Client: The target is the histidine-containing phosphotransfer (HPt) domain-containing protein from Desulfonatronum thiosulfatophilum, and the site lies across its helices.

The target sequence is: MAPNLLENTQTDQAVSAVFDREGLLRRLMGDEEMVFSIMDMFLKTAAERISELNTRFEKNDMPAIWNEAHAIKGSALNAGFSAIAEVGVRLEQAAKEQDVAHISNLLIELERQYNLAQRFHRQQ

The starting nanobody is: QVQLVESGGGLVQAGGSLRLSCAVSGRTSSISQVGWFRQAPGKEREFVAGIVLITERTYVADSAKGRFTISRDNAKNSVYLQMDSLKPEDTALYYCAAAEYLSIRLMKRPSVYDYWGQGTQVTVSS

The two are predicted to dock like this:
């Protein structure tokens, strides 16, 4: 892919920001089925954690929000979903600060990043 | 290219029960969540209950909590709304709606739903 600042940035960075498929594939010694399975399992787990985050947000349970954000950050990093992991980092900080409005916005962003990752996964 | 068909509405006495069904057809694998909404004459459409399909987690509006239950039958591609202890104020046209994208934070907003059924009438008499 030739560098094109805007097009390349949007295409490659969207793929790289959402999922480092190449890195995961390399770690799994080229096993395409295992890569697909790990992506699928991560996305199911992420949907469960996003659901739990929203429940805890409705209850204003900041420690629980931090714990769920921490967990999704860790699993996202391990599976190569760096954009989701970055939102997790920001959610941890917002929960520590008890910044309700910021948490609300970050939950919307987390859902957006999840939907991008799911769309990418479907295209595989 | 998703179609939703509601059924199960009707006339029922206060204190009674009804079960609404939402049959989902077409590209059903593209759907992340299903919601039930209702609209009484002269009122805005309001959220009743929702379900995230992959996790089967459910959400129920405060006005229906403890009385209504949403569930899914994956084998039949159907979502149900069990309505118990019905009151006259539950009288409304009930719609099921489906969203392609996961939108839990905004689940109660009709605007996040891409597909809508025609609605089924529920009338609760005293």
């Amino acid at each position: 892919m030739a560098p094109n600042l805007l097009e390349n940035t949007q295409t490659d960075q969207a793929v790289s920001a959402v999922f480092d498929r190449e890195g995961l594939l390399r770690r799994l010694m080229g096993d395409e089925e295992m890569v697909f399975s790990i992506m699928d399992m991560f996305l199911k787990t992420a949907a469960e954690r996003i659901s739990e985050l929203n429940t805890r947000f409705e209850k204003n349970d900041m420690p629980a929000i931090w714990n769920e954000a921490h967990a999704i950050k860790g699993s996202a990093l391990n599976a190569g979903f760096s954009a989701i992991a970055e939102v997790g980092v920001r959610l941890e900080q917002a929960a520590k600060e008890q910044d309700v409005a910021h948490i609300s916005n970050l939950l919307i962003e987390l859902e957006r990043q999840y939907n991008l990752a799911q769309r990418f996964h479907r295209q595989q | 290219q998703v179609q939703l068909v509601e059924s199960g509405g009707g006339l029922v006495q206060a204190g009674g029960s009804l079960r609404l069904s939402c049959a989902v057809s077409g590209r059903t694998s593209s759907i992340s969540q299903v919601g039930w909404f209702r609209q009484a004459p002269g009122k805005e459409r309001e959220f009743v209950a929702g379900i995230v399909l992959i996790t089967e987690r459910t959400y129920v509006a405060d006005s229906a909590k403890g009385r209504f239950t949403i569930s899914r039958d994956n084998a039949k591609n159907s979502v149900y709304l069990q309505m118990d202890s019905l009151k006259p104020e539950d009288t409304a046209l009930y719609y099921c709606a489906a969203a392609e994208y996961l939108s839990i934070r905004l689940m109660k907003r009709p605007s996040v739903y891409d597909y809508w059924g025609q609605g089924t009438q529920v009338t609760v008499s005293s």

How do they meet?

Consultant: Every structure and binding outcome here is predicted rather than measured. Numbering runs sequentially along each chain, with no antibody scheme. The binder's CDR2 loop lies along target Lys44, Glu48, Ser51 and Glu52, while CDR3 reaches from target Ile50 and Asn54 across to Glu111, Tyr114 and Asn115.

Client: Taking the start as the current lead, does S103R improve binding?

Consultant: No, predicted binding is on a par. In CDR3, Ser103 only grazes target Glu111, and arginine merely brushes Glu111 and Asn115. Binder Arg105 meanwhile loses its salt bridge to target Glu58 and its contact with Ile108. Ser103 stays.

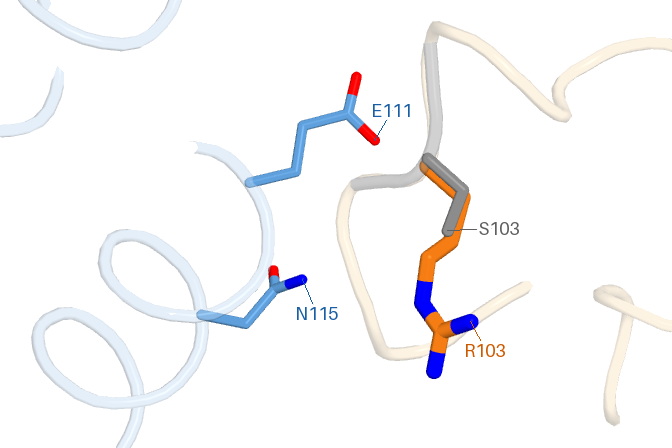
S103R beside target Glu111 and Asn115, with the old side chain gray, the new one orange and target residues blue. Only one of the repeated predictions is pictured each time, with dashes for its possible hydrogen bonds; the description keeps to bonds found in a majority of the models.

Client: Give me a call on R57T with I104S: keep, cut, or indifferent?

Consultant: Cut; predicted binding worsens sharply. In the current lead, CDR2's Arg57 forms a salt bridge with target Glu52, and CDR3's Ile104 nestles against target Ile50, Ser51 and Asn54. The variant cannot be placed reliably. Losing either the charge or the hydrophobic bulk could be responsible.

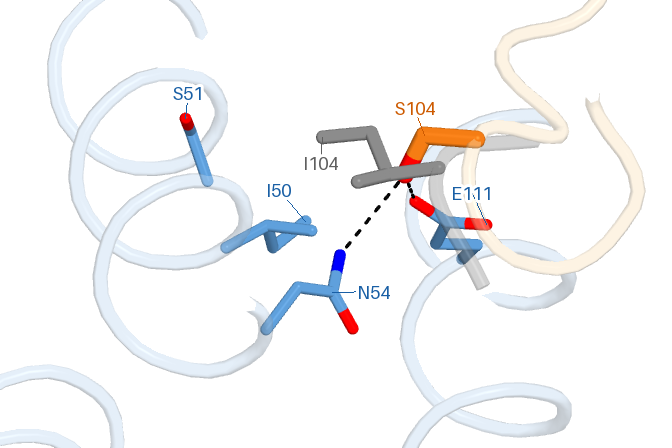
I104S with target Ile50, Ser51, Asn54 and Glu111.

Client: Is R57H likely to gain or lose affinity?

Consultant: Likely neither; predicted affinity holds. Histidine still rests against target Ser51 but gives up the salt bridge to Glu52, which suggests that charge pair is dispensable. The current lead retains Arg57.

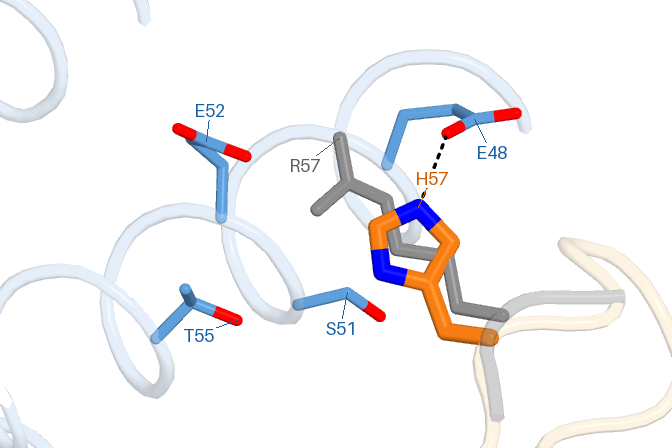
R57H near target Glu48, Ser51, Glu52 and Thr55.

Client: Which better describes I54L: a stronger binder than the current lead, or a weaker one?

Consultant: Neither; it is predicted to bind equivalently. Both side chains lean on target Lys44 from CDR2, so these similarly sized hydrophobic residues seem interchangeable, although binder Arg57 loses its packing against target Glu52. Ile54 stays.

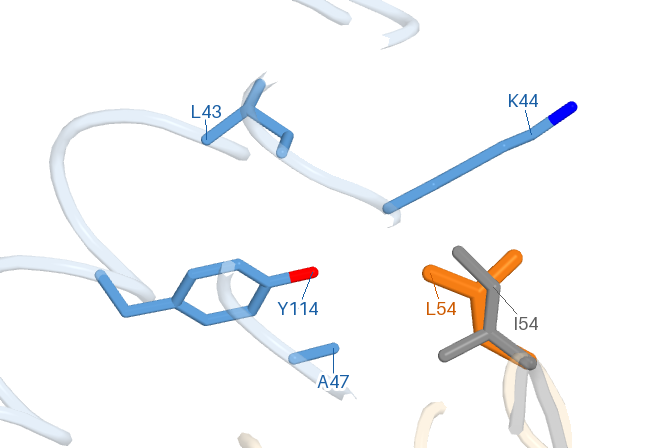
I54L among target Leu43, Lys44, Ala47 and Tyr114.

Client: Rank S30D plus R105S against the current lead: which binds more strongly?

Consultant: The variant appears stronger in the predictions and becomes the current lead. In CDR1, Ser30 hardly reaches target Arg122, whereas the negatively charged Asp30 forms a salt bridge with it.

In CDR3, replacing Arg105 sacrifices a salt bridge to target Glu58 and packing against Asn54, Phe57, Leu107 and Ile108. Ser105 keeps the backbone hydrogen bond to target Glu111, adds one to Asn54, and also bonds to Glu111 through its hydroxyl. Binder Arg57 loses its packing against target Glu52. The new polar contacts may outweigh the losses, but neither swap can take sole credit.

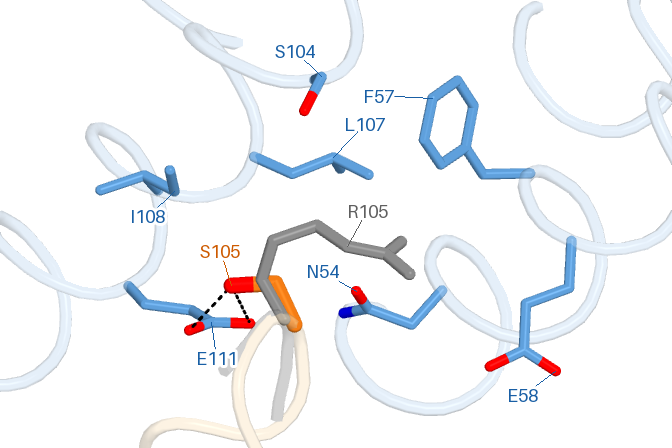
R105S with target Asn54, Phe57, Glu58, Leu107, Ile108 and Glu111.

Client: Tell me whether I54V with I104H gains or loses affinity.

Consultant: It loses a great deal of predicted affinity. Binder Ile54 normally meets target Lys44, and binder Ile104 covers target Ile50, but no dependable complex emerges with these swaps. A polar ring may suit the Ile50 patch poorly, though the shorter valine could contribute. Both are dropped.

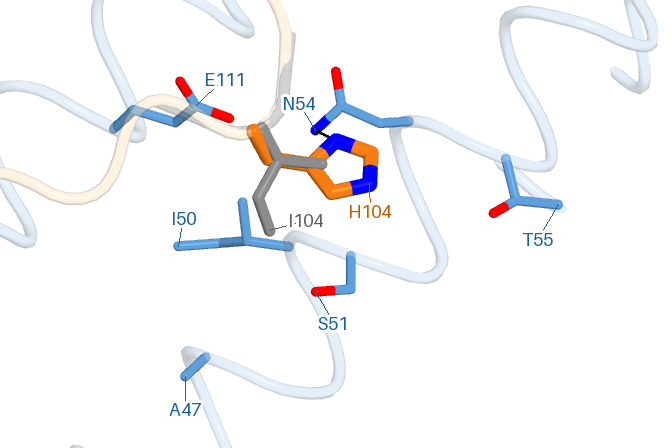
I104H amid target Ala47, Ile50, Ser51, Asn54, Thr55 and Glu111.

Client: Compared with the current lead, does I104N improve binding?

Consultant: No, predicted binding declines steeply. Ile104 supplies packing against target Ile50, Ser51 and Asn54, plus a backbone hydrogen bond to Glu111. With asparagine, the binder finds no convincing seat. The two are roughly alike in size, so hydrophobic character is probably what matters. Ile104 stays.

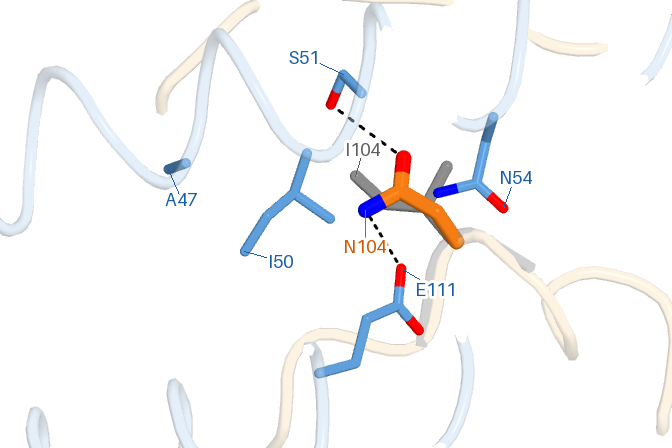
I104N facing target Ala47, Ile50, Ser51, Asn54 and Glu111.

Client: Your call on T55N: keep, cut, or indifferent?

Consultant: Keep; predicted binding improves. In CDR2, Thr55 simply rests against target Ala47 and Glu48, while Asn55 hydrogen-bonds to target Glu48 and Ser51. An amide can both donate and accept hydrogen bonds, which plausibly suits this polar stretch of helix. The swap joins the current lead.

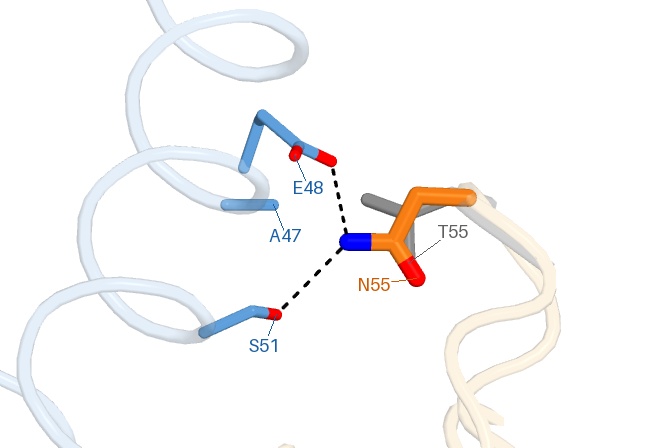
T55N alongside target Ala47, Glu48 and Ser51.

Client: Assess whether S32N with E100D is likely to gain or lose affinity.

Consultant: Likely to lose it, by the predictions. Neither Ser32 in CDR1 nor Glu100 in CDR3 holds a consistent target contact. Asn32 gains a hydrogen bond to target Gln118, and Asp100 remains unengaged. The contacts do not explain the decline, and neither swap is kept.

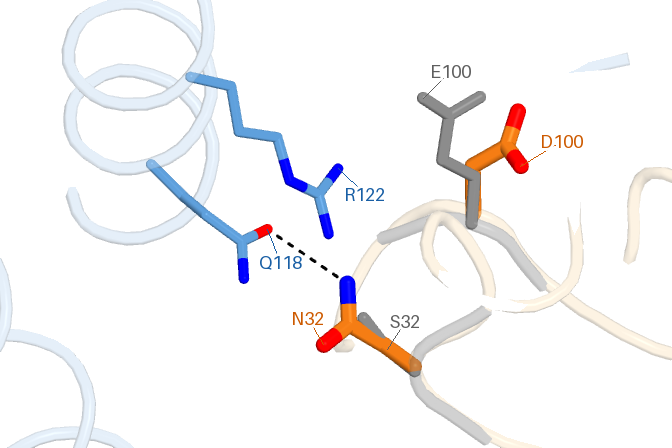
S32N and E100D with target Gln118 and Arg122, the old binder overlaid on the new pose.

Client: Is I54W a stronger binder than the current lead, or a weaker one?

Consultant: A far weaker one, as modelled. Isoleucine lies against target Lys44, but tryptophan leaves the binder's placement uncertain. Since leucine is tolerated here, the large indole ring probably cannot fit. Ile54 remains.

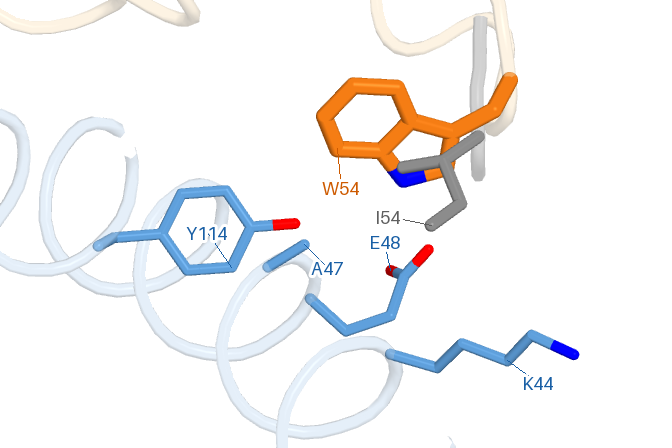
I54W near target Lys44, Ala47, Glu48 and Tyr114.

Client: Rank Y59N plus I104N against the current lead.

Consultant: The current lead is predicted to bind much more strongly, and it stands. CDR2's Tyr59 only skims target Ser51 and Thr55, whereas binder Ile104 sits snugly against target Ile50. The variant has no trustworthy docked arrangement. I104N does comparable damage alone, so this says little about Y59N.

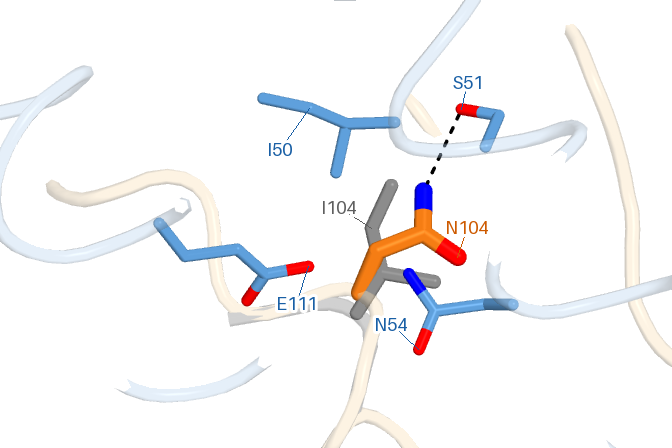
I104N with target Ile50, Ser51, Asn54 and Glu111.

Client: Does S105L gain or lose affinity?

Consultant: It loses predicted affinity heavily. Ser105 hydrogen-bonds to target Asn54 and Glu111, while the leucine variant has no well-defined binding mode. Size alone is an unlikely cause, because arginine fits here in the starting design. Leucine's branching, or its lack of a polar group beside Glu111, may be the trouble. Ser105 stays.

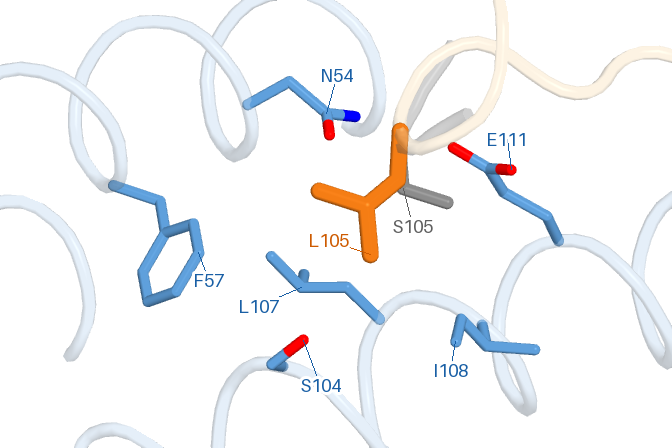
S105L among target Asn54, Phe57, Leu107, Ile108 and Glu111.

Client: Does S29L improve binding over the current lead?

Consultant: No, predicted binding declines. In CDR1, Ser29 makes a backbone hydrogen bond to target Arg122, which leucine only brushes. Binder Leu102 also loses contact with target Ile50. Leucine offers the same backbone atoms, so it may be shifting the loop. Ser29 is retained.

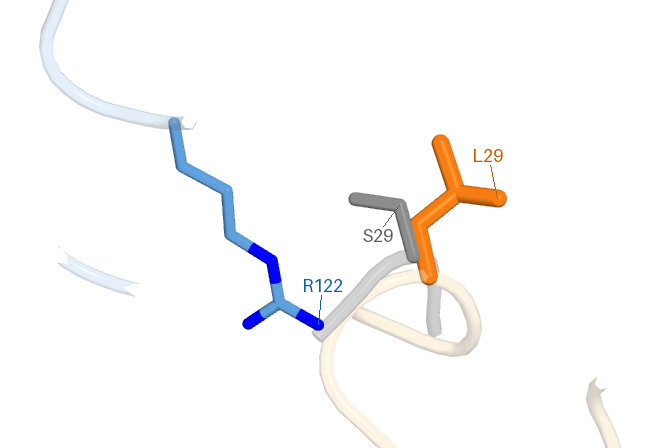
S29L next to target Arg122.

Client: Keep, cut, or indifferent on Y101N?

Consultant: Keep; predicted binding improves greatly, making this the current lead. In CDR3, Tyr101 lies against target Asn115 and hydrogen-bonds to Arg119. Asn101 preserves only the Asn115 contact, but neighbouring binder Leu102 now reaches target Ala47. Removing the ring may let the loop settle closer, though the contacts hardly account for so large a gain.

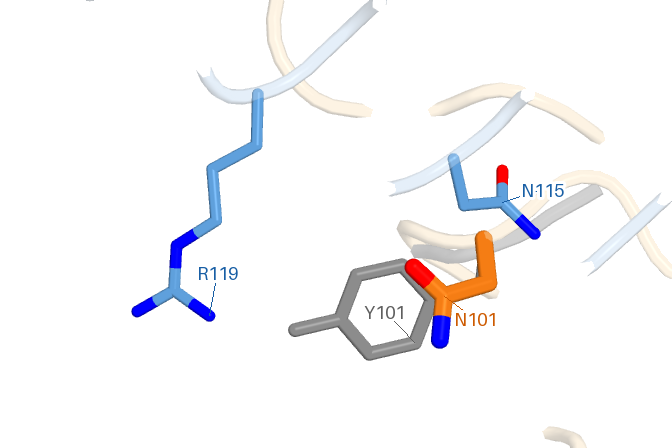
Y101N beside target Asn115 and Arg119.

Client: Is L102V likely to gain or lose affinity?

Consultant: It is expected to lose affinity. Leu102 spans target Ala47, Ile50 and Tyr114. Valine keeps Tyr114 and the backbone hydrogen bond to target Asn115, but apparently is too short for the rest. New hydrogen bonds from binder Ser32 to target Gln118 and Arg122, and from binder Arg57 to target Thr55, do not compensate. Leu102 stays.

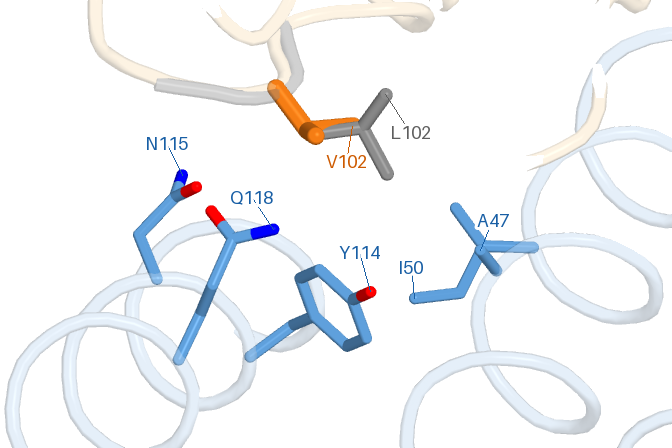
L102V with target Ala47, Ile50, Tyr114, Asn115 and Gln118.

Client: Which describes L102Y with S105G: stronger than the current lead, or weaker?

Consultant: Much weaker in the predictions, and the binder docks differently. Tyr102 leaves the Ile50 patch for target Leu28, Ile38 and Asn78, with backbone hydrogen bonds to Arg27 and Asn78. Gly105 loses serine's bonds to target Glu111 and only grazes Arg27 and Met29. Tyrosine's bulk or glycine's flexibility and missing hydroxyl could be responsible. Neither is kept.

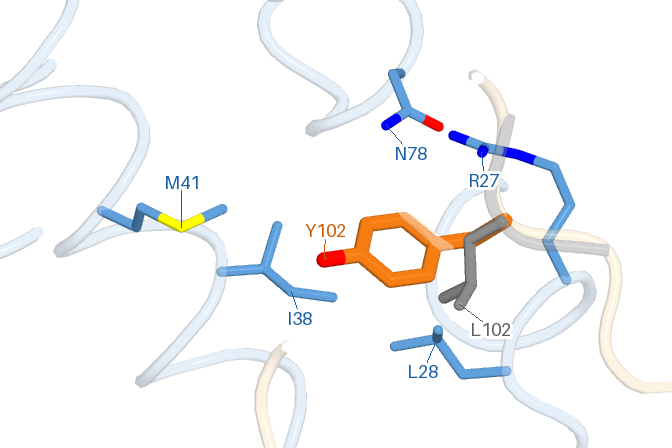
L102Y with target Arg27, Leu28, Ile38, Met41 and Asn78, the old binder overlaid on the new pose.

Client: Which design ranks highest overall?

Consultant: The one carrying S30D, T55N, Y101N and R105S. Its predicted binding is far better than the start's, and its interface is modelled with confidence.

Its sequence is: QVQLVESGGGLVQAGGSLRLSCAVSGRTSDISQVGWFRQAPGKEREFVAGIVLINERTYVADSAKGRFTISRDNAKNSVYLQMDSLKPEDTALYYCAAAENLSISLMKRPSVYDYWGQGTQVTVSS

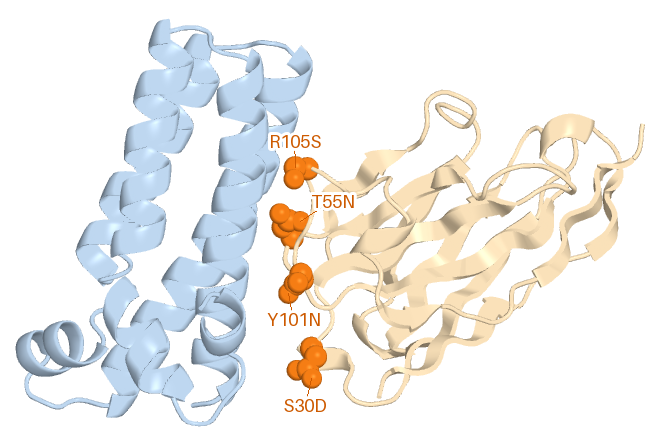
The whole final complex, with the target pale blue, the binder pale orange and side chains that differ from the start as orange spheres.

Client: What does this target want from a binder?

Consultant: The predictions favor an aliphatic core in CDR3, with Leu102 reaching target Ala47, Ile50 and Tyr114, and Ile104 against target Ile50, Ser51 and Asn54. Backbone hydrogen bonds tie that pair to target Asn115 and Glu111, and binder Leu106 covers target Ile108.

Around the core, they favor compact polar residues: Asn101 beside target Asn115, Asn55 bonding to target Glu48 and Ser51, and serine at binder position 29. Ser105 at target Glu111 and Asp30 near target Arg122 are supported only as a pair. Binder position 54 suits isoleucine or leucine against target Lys44, while position 57 tolerates histidine and 103 tolerates arginine.

On the binder, they disfavor polar residues at 104, shortening Leu102, tryptophan at 54, and leucine at 29 or 105. Extra hydrogen bonds at the rim appear to be no substitute for a well-fitted hydrophobic core.